# An antibody Fv at the surface of peptide deformylase

The starting design is an antibody Fv, a pair of heavy and light variable domains, set against peptide deformylase from Pseudomonadota. The structures are modeled, so every binding effect described here is a prediction.

Target: MTVGILRVGSPALREVAAQVANVNDPVVVREAAALGAAIHAFRAEHGFGRAIAAPQIGIAKRMIGLAMSGWPDVIVNPEIVWASNERMTLWDDCMCFPEMLVRVERFASISVRFTDMAGKTHLKEALSRAEAELMQHEIDHLDGKLSFDRAVGENAFVHRSVFETNRSAFAAQVDYFPQS

Starting design: VH: DVQLQESGPSLVKPSQTLSLTCSVTGDSKISDVWSWIRKFPGNRLEYMGFVLLSVYTYYNPSLKSRISITRDTSKNQYYLDLNSVTTEDTATYYCANIDRGYWGQGTLVTVSA VL: DIVLTQSPATLSVTPGNSVSLSCRASQSVGSFLHWYQQKSHESPRLLIKYASQSMSGIPSRFSGSGSGTDFTLSINSVETEDFGMYFCQQVLSLPLTFGGGTKLEIK

Predicted structure:
């Protein structure tokens, strides 16, 4: 299976994804499998990557493929049900926009409700900063939003090569600087 | 709303560089994707490329070695440069924001000696 | 590149009748297809985005349907202002590509 990750500039990334009515729908089951395969193929090729939202591979449904301990492989209809008062800035990257990092502002923590492919509803409460920033990033994709829609401050865009050769300087510019 | 308007020469000689300007007015956003599209005689449309954030570009592989798209945020303009033109580059050129459905009026550029 | 084939190339219709314009993709584009109207000496006007979502201000007689490889633009009770060119555009994969157009003309 070929991983076809859409790039910024594609209008397909701007559509608001549709709710999934039935996780047992054969089309949804096939799409969820493709989503899981896409994150695994990405990791095999690049050696990193925690998630892919379905719109990033041209599926206009509210699904996210995950490669993270403690989470199902695919989550469906995720919804933020609580957000902390505390906010944080960070350098965000995206598989659709691999050449650049963007300084964004996000909630420091969120709680997310979602359904898995077995039809079970989950609530993950008060996510860590790492999980919270990831989930906000992926849920934005479901709403047709990209990292540069959340950009904050002057000089919020940096080329990855510049970022990588100057990591400590860029770490000093944000509230949260995760380990890679 | 956003308005787009193309400007530049209507006649260019073969081997020269075709240079066009798109002037943007209205409620533009930093996240907007600014594209160039051309329409050949006979109604064939070709997507040429885009610029985003002044530095992130995409060019149609059919034009890759000849095309450059740039932006001047201080003037709210973006530009098309197409090098080494031939008569096959005669077309009506449009600037556009595909995501939002805004197109300029188009400008006919004729390439002839 | 994804090739879009529009048919018919020309469609002659008496005002008041309904028509359907076809667009077929060389490979699946999901719902990621736009429809445009272009009248003589005007820029393209986006009618339908993402196969079936009508743009604000577009008359209700225009509707889009289809997914995957086969798409239809329907015009119920054609009016004289509807005559012109109609193009489909796939918006899934770069480079974006357009169909060859259907000319809608008065019979």
């Amino acid at each position: 299976m070929t991983v076809g990750i859409l790039r910024v500039g594609s209008p397909a990334l701007r559509e608001v994804a549709a709710q999934v009515a039935n996780v047992n729908d054969p089309v949804v089951v096939r799409e969820a499998a493709a989503l899981g395969a896409a994150i695994h193929a990405f990791r095999a090729e690049h050696g990193f990557g925690r998630a892919i939202a379905a719109p990033q591979i041209g599926i206009a449904k509210r699904m996210i493929g995950l490669a993270m301990s403690g989470w199902p492989d695919v989550i469906v209809n995720p919804e933020i049900v609580w957000a902390s008062n505390e906010r944080m800035t960070l350098w965000d990257d995206c598989m659709c926009f691999p050449e650049m990092l963007v300084r964004v502002e996000r909630f420091a923590s969120i709680s997310v409700r979602f359904t898995d492919m077995a039809g079970k509803t989950h609530l993950k409460e008060a996510l860590s900063r790492a999980e919270a920033e990831l989930m906000q990033h992926e849920i934005d994709h479901l709403d047709g939003k990209l990292s540069f829609d959340r950009a904050v401050g002057e000089n919020a865009f940096v080329h990855r090569s510049v970022f990588e050769t100057n990591r400590s300087a860029f770490a000093a510019q944000v509230d949260y600087f995760p380990q890679s | 709303d956003v308005q787009l308007q193309e400007s530049g020469p209507s006649l260019v000689k073969p081997s020269q560089t075709l240079s066009l300007t798109c002037s943007v007015t209205g409620d533009s956003k930093i996240s907007d994707v600014w594209s160039w599209i051309r329409k050949f005689p006979g109604n064939r449309l070709e997507y040429m490329g885009f610029v985003l954030l002044s530095v992130y570009t995409y060019y149609n592989p059919s034009l890759k070695s000849r095309i450059s798209i740039t932006r001047d945020t201080s003037k709210n303009q973006y530009y098309l440069d197409l090098n080494s033109v031939t008569t096959e580059d005669t077309a009506t050129y449009y600037c556009a924001n595909i995501d939002r459905g805004y197109w300029g009026q188009g400008t006919l550029v004729t390439v002839s000696a | 590149d994804i090739v879009l084939t529009q048919s018919p190339a020309t469609l002659s219709v008496t005002p008041g009748n309904s028509v359907s314009l076809s667009c077929r993709a060389s490979q699946s584009v999901g719902s990621f297809l736009h429809w445009y109207q272009q009248k003589s000496h005007e820029s393209p006007r986006l009618l339908i985005k993402y196969a079936s979502q009508s743009m604000s201000g577009i008359p209700s007689r225009f509707s889009g349907s289809g997914s995957g490889t086969d798409f239809t633009l329907s015009i119920n009770s054609v009016e004289t202002e509807d005559f012109g060119m109609y193009f489909c555009q796939q918006v899934l994969s770069l480079p974006l590509t357009f169909g060859g157009g259907t000319k809608l003309e008065i019979k």

Numbering runs sequentially along each chain, without an antibody numbering scheme. Antibody residues are labeled heavy or light; all others belong to the target.

The light chain and heavy CDR3 meet the target's N-terminal loop and the helix that follows it, from Leu6 to Glu15. Heavy CDR1 and CDR2 cover Val8, Gly9 and an aromatic patch of Phe97, Phe148 and Phe157. Each variant is compared with the parent sequence, meaning the best design so far.

## The CDR3 loops and the edges of the site

A variant with threonine in place of heavy Asp99 and aspartate in place of light Ser93 is predicted to bind better than the starting design. Asp99 only grazes Pro11 and Arg14, whereas threonine rests against Arg14. Light Asp93 reaches Leu6, where serine had no lasting contact. Heavy Ser31 gains a hydrogen bond to Arg14, while light Tyr50 and Gln53 each lose one to Glu15. Closer packing may explain the gain, but neither mutation can be credited alone. Both are carried forward in the new parent sequence.

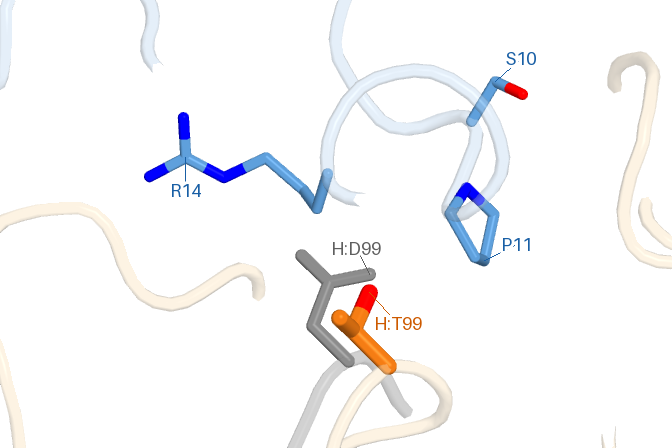
Threonine in place of heavy Asp99 near Ser10, Pro11 and Arg14, with the old side chain gray, the new one orange and target residues blue. Dashes in these pictures mark polar contacts in a single prediction; the text goes by what most predictions agree on, which may be fewer bonds.

In terms of predicted binding, valine in place of heavy Tyr56 together with alanine in place of light Tyr50 is neither a gain nor a loss. In the parent, Tyr56 hydrogen-bonds to Arg7 and Glu99 and lies against Val8, Phe97 and Glu99; valine keeps only Phe97. Alanine gives up Tyr50's hydrogen bond to Glu15 and scarcely reaches it. New packing may compensate: heavy Leu53 on Phe97, heavy Ile98 on Pro11 and light Phe32 on Ala60. The parent stays.

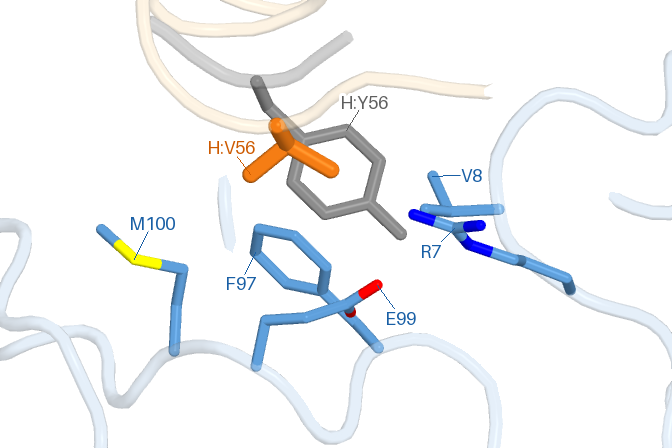
Valine in place of heavy Tyr56, with Arg7, Val8, Phe97 and Glu99.

## Heavy CDR2 and light CDR3

With proline in place of heavy Leu53, the predicted affinity falls. Leucine lies against Phe148 and Phe157, while proline makes no stable contact, although heavy Ser54 now meets Phe157. Proline also restricts the backbone and lacks an amide hydrogen, so the cost may come from the loop's shape.

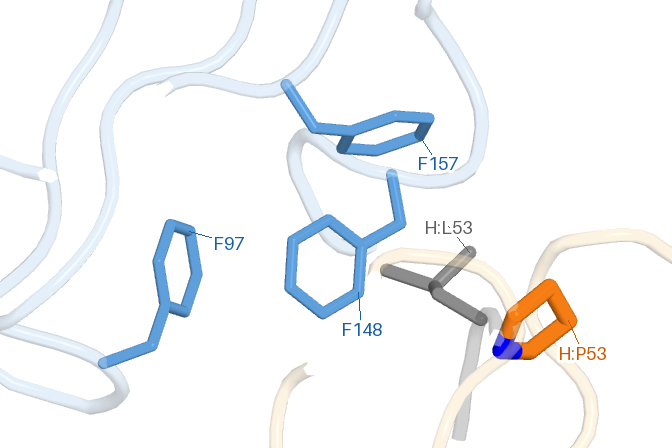
Proline in place of heavy Leu53, beside Phe97, Phe148 and Phe157.

One would expect a variant with phenylalanine in place of heavy Tyr56 and aspartate in place of heavy Thr99 to bind far more weakly than the parent. Phenylalanine keeps the ring's packing and adds Met100, but without a hydroxyl it loses the hydrogen bonds to Arg7 and Glu99. The restored Asp99 touches Pro11 as well as Arg14. Either the missing hydroxyl or the returning charge could be responsible.

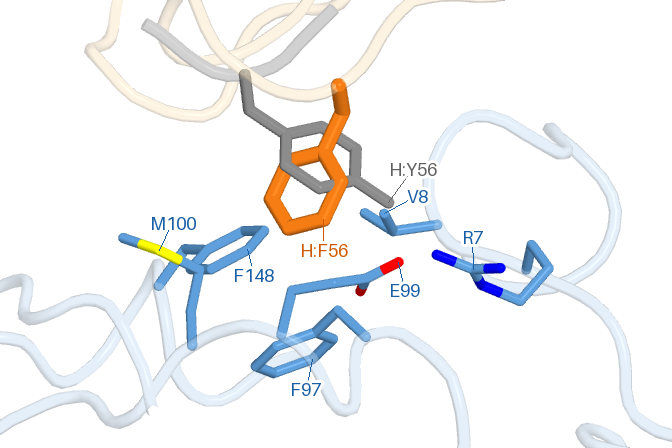
Phenylalanine in place of heavy Tyr56, among Arg7, Val8, Phe97, Glu99 and Met100.

Modeled binding is sharply reduced with arginine in place of heavy Leu52. Leucine sits against Val8 and Phe148, and the variant cannot be placed reliably on the target. A long, charged side chain is probably a poor match for these nonpolar neighbors.

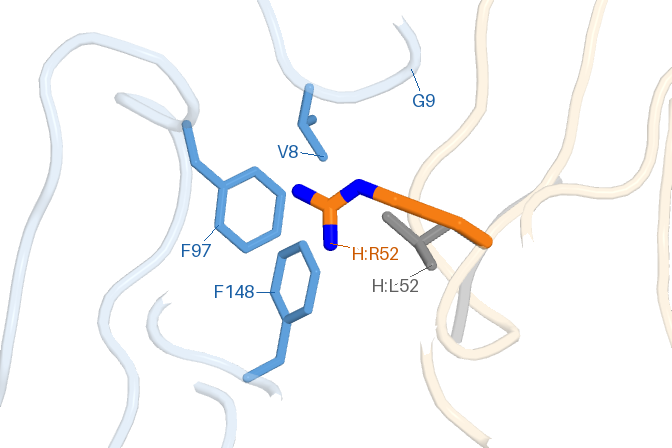
Arginine in place of heavy Leu52, overlaid on the parent's pose near Val8 and Phe148.

With arginine in place of light Leu96, predicted binding moves steeply downward. Leucine contacts the ring of Pro11, and with arginine the binding arrangement becomes uncertain. The likely problem is added bulk and charge against a ring that offers no polar partner.

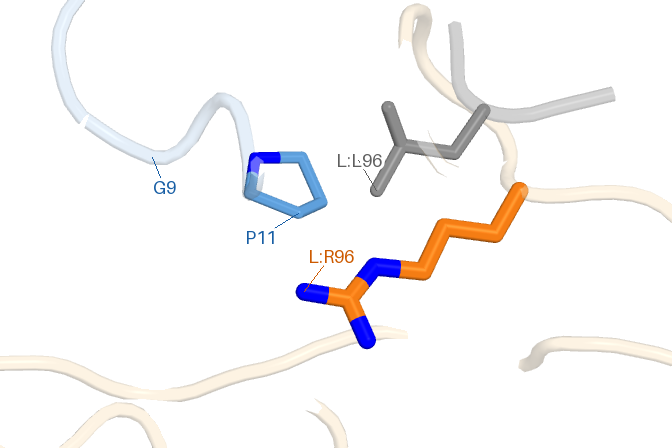
Arginine in place of light Leu96, with Gly9 and Pro11.

The variant with glutamate in place of heavy Tyr56 is judged far worse than the parent in the model. No dependable complex emerges to replace tyrosine's hydrogen bonds and packing. Glutamate could in principle pair with Arg7, but it would also bring a negative charge near Glu99 and cover Val8 and Phe97 poorly.

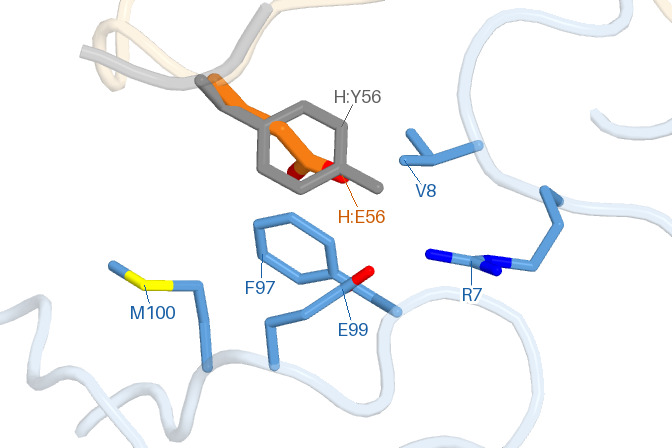
Glutamate in place of heavy Tyr56, laid onto the parent's pose beside Arg7, Val8, Phe97 and Glu99.

Histidine in place of heavy Tyr56 is a step backward in computed binding. Its smaller ring still meets Val8 and Phe97 but loses the hydrogen bonds to Arg7 and Glu99, perhaps for lack of reach. The contacts of heavy Ser31 with Arg14 and light Asp93 with Leu6 also disappear. New ones, from heavy Leu53 to Phe97, light Phe32 to Ala60 and light Gln53 to Glu15, apparently do not make up the difference.

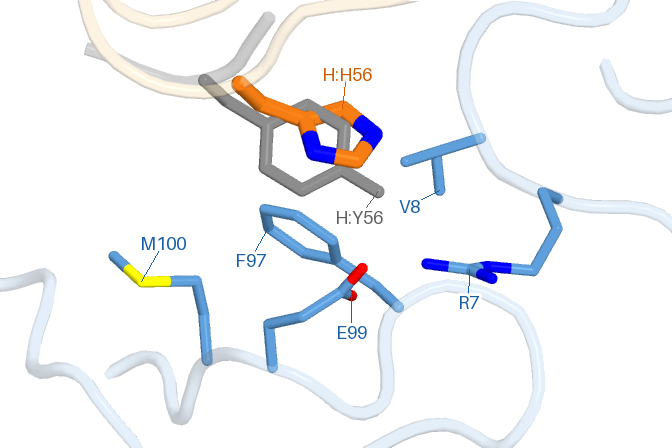
Histidine in place of heavy Tyr56, with Arg7, Val8, Phe97 and Glu99.

## Light CDR1 and heavy CDR2

With methionine in place of light Phe32, the modeled affinity drops. Phenylalanine spans Ala12 and Gly58, while methionine touches only Ala12. A flexible chain may settle less well than a flat ring against these small residues.

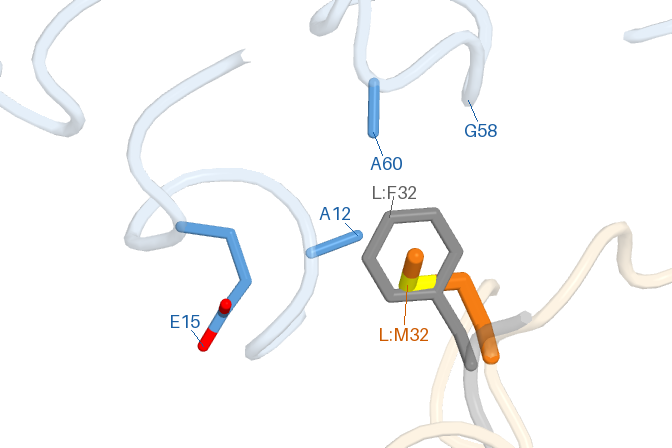
Methionine in place of light Phe32, near Ala12, Glu15 and Gly58.

Proline in place of heavy Tyr56 is expected to make binding much weaker. The model finds no convincing placement for this variant. Proline offers neither tyrosine's broad ring nor its hydroxyl, but neither does valine, which was tolerated in the double mutant. That suggests an additional cost from constraining the backbone.

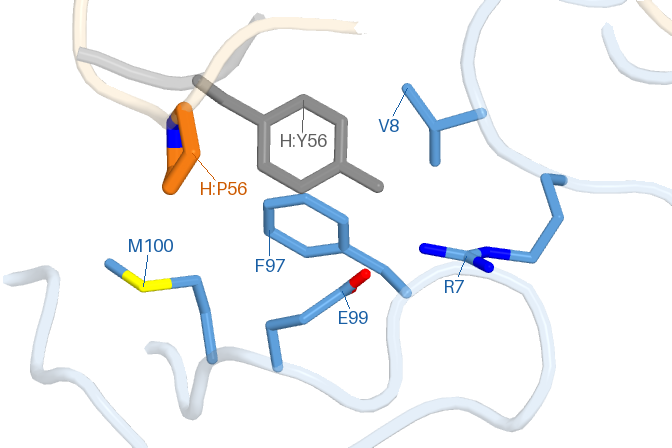
Proline in place of heavy Tyr56, alongside Arg7, Val8, Phe97 and Glu99.

With leucine in place of light Phe32, predicted binding is essentially unchanged. Like methionine, leucine keeps Ala12 and loses Gly58, but it also reaches Leu6. Light Lys49 gains a salt bridge to Glu15, light Tyr50 a hydrogen bond to the Ala12 backbone, and heavy Thr99 a contact with Pro11. In exchange, light Val91 and Leu92 lose backbone hydrogen bonds to Ala12 and Ser10 respectively, and light Asp93 leaves Leu6. These shifts seem to cancel, and the parent keeps phenylalanine.

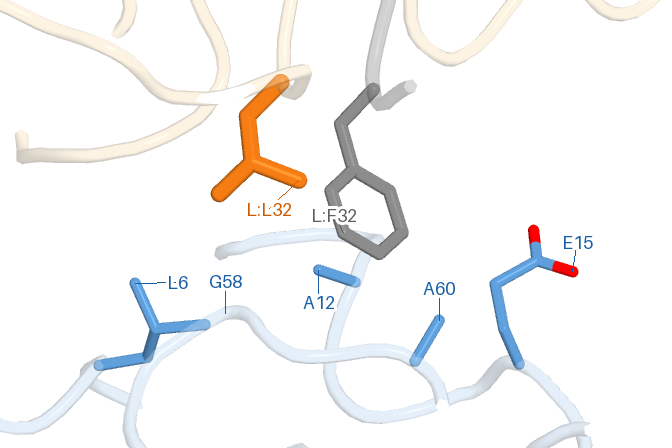
Leucine in place of light Phe32, with Leu6, Ala12 and Gly58.

Per the model, asparagine in place of heavy Leu52 sends binding far downward. Leucine's fit against Val8 and Phe148 gives way to an uncertain complex. Asparagine is close to leucine in size, so together with the arginine result this points to a need for nonpolar character.

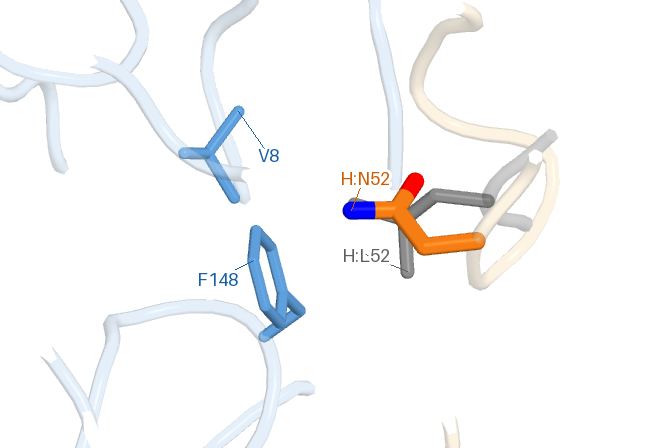
Asparagine in place of heavy Leu52, superimposed on the parent's pose by Val8 and Phe148.

## Heavy CDR1 and the aromatic patch

The variant with phenylalanine in place of heavy Lys29 is predicted to be equivalent to the parent. Neither side chain holds a contact with the target, which probably explains why so different a residue matters so little. Heavy Ser31 loses its hydrogen bond to Arg14 without evident cost. Lysine is retained.

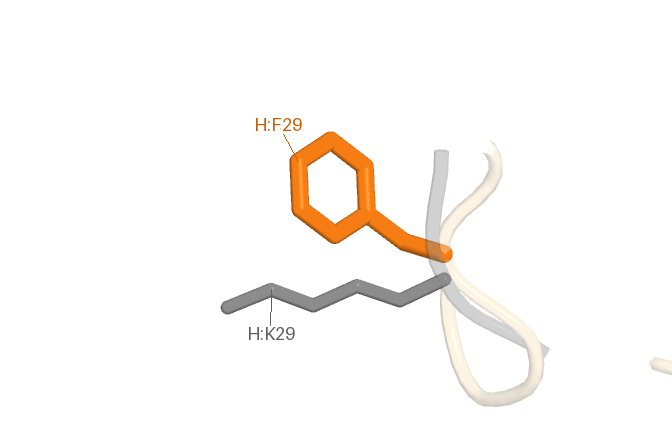
Phenylalanine in place of heavy Lys29, with no target residue near enough to draw.

For computed binding, glycine in place of heavy Leu53 is neither an advance nor a setback, and it is not adopted. Glycine loses Phe148 and only brushes Phe157, while heavy Ser31 trades its Arg14 hydrogen bond for packing on Asp149. Since leucine's side chain can go at little cost, the earlier proline penalty more likely reflects backbone restriction than lost packing.

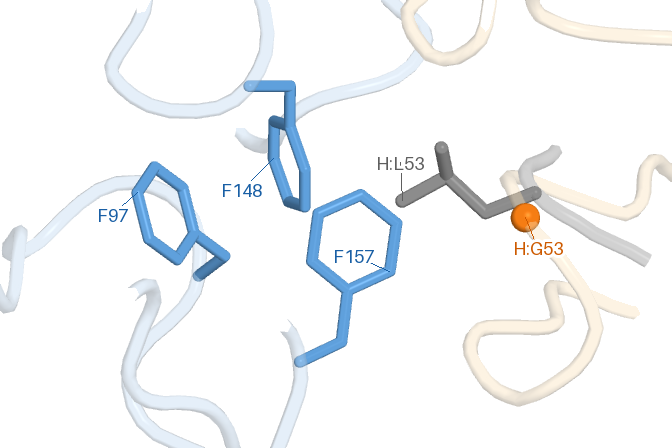
Glycine in place of heavy Leu53, near Phe97, Phe148 and Phe157.

With lysine in place of heavy Val33 and methionine in place of heavy Leu53, the predicted affinity falls steeply. In the parent, Val33 sits against Gly9 and Leu53 against Phe148 and Phe157; the variant has no trustworthy bound arrangement. A long, charged lysine could crowd the target backbone at Gly9, but its effect cannot be separated from methionine's.

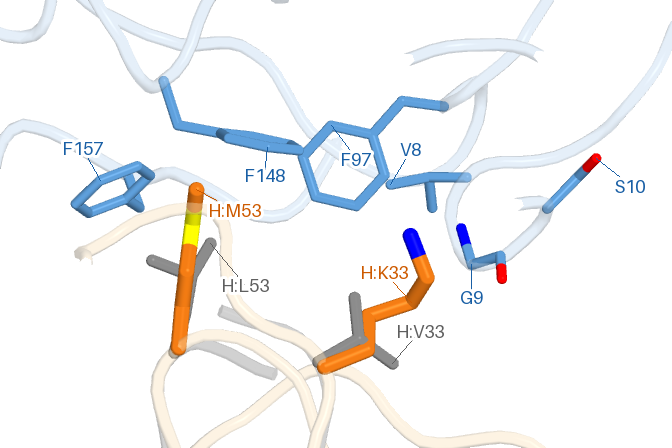
Lysine in place of heavy Val33 and methionine in place of heavy Leu53, laid onto the parent's pose near Gly9, Phe148 and Phe157.

One would expect the variant with valine in place of heavy Leu53 to bind more tightly than the parent. Valine keeps both Phe148 and Phe157, and heavy Ser31 loses its hydrogen bond to Arg14. These contacts do not explain the gain, though a shorter, less flexible side chain may fit with less strain. The mutation is carried forward.

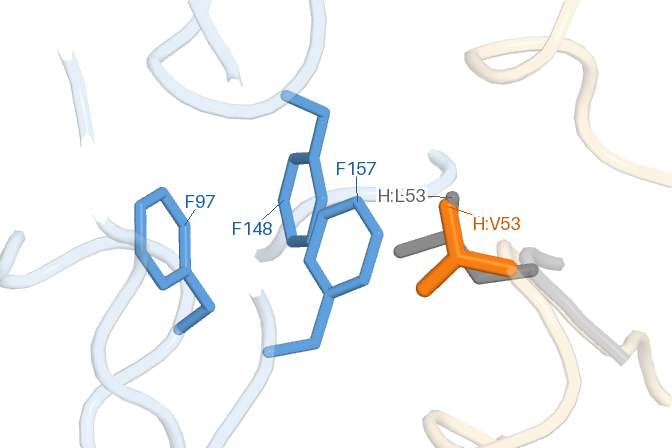
Valine in place of heavy Leu53, beside Phe97, Phe148 and Phe157.

## The whole interface

The best design combines heavy Val53, heavy Thr99 and light Asp93. It is predicted to bind far better than the starting design, and its interface is modeled with confidence.

Final design: VH: DVQLQESGPSLVKPSQTLSLTCSVTGDSKISDVWSWIRKFPGNRLEYMGFVLVSVYTYYNPSLKSRISITRDTSKNQYYLDLNSVTTEDTATYYCANITRGYWGQGTLVTVSA VL: DIVLTQSPATLSVTPGNSVSLSCRASQSVGSFLHWYQQKSHESPRLLIKYASQSMSGIPSRFSGSGSGTDFTLSINSVETEDFGMYFCQQVLDLPLTFGGGTKLEIK

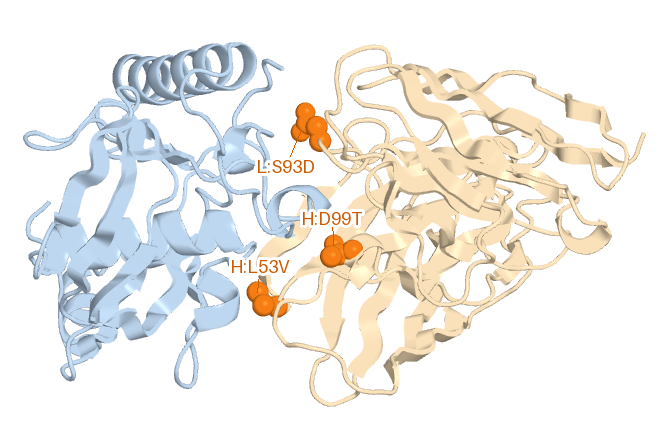
The final complex, with the target pale blue, the binder pale orange and the side chains that differ from the start as orange spheres.

The predictions favor nonpolar side chains against the target's N-terminal segment and aromatic patch: leucine at heavy 52 for Val8 and Phe148, leucine at light 96 for Pro11, and compact valine at heavy 53 for Phe148 and Phe157. At light 32, phenylalanine or leucine suits Ala12 better than methionine does.

At heavy 56, tyrosine supplies both a ring for Val8 and Phe97 and hydrogen bonds to Arg7 and Glu99. Only valine matched it, and only alongside alanine at light 50. Heavy Thr99 and light Asp93 are favored as a pair. The best design also retains heavy Val33 against Gly9, the hydrogen bond from heavy Ser31 to Asp149, and backbone hydrogen bonds from light CDR3 to Ser10 and Ala12.

The models disfavor charged or polar residues at heavy 52, arginine at light 96, glutamate or histidine at heavy 56, and proline at heavy 53 or 56. Lysine at heavy 33 is also suspect, although it was never tried alone.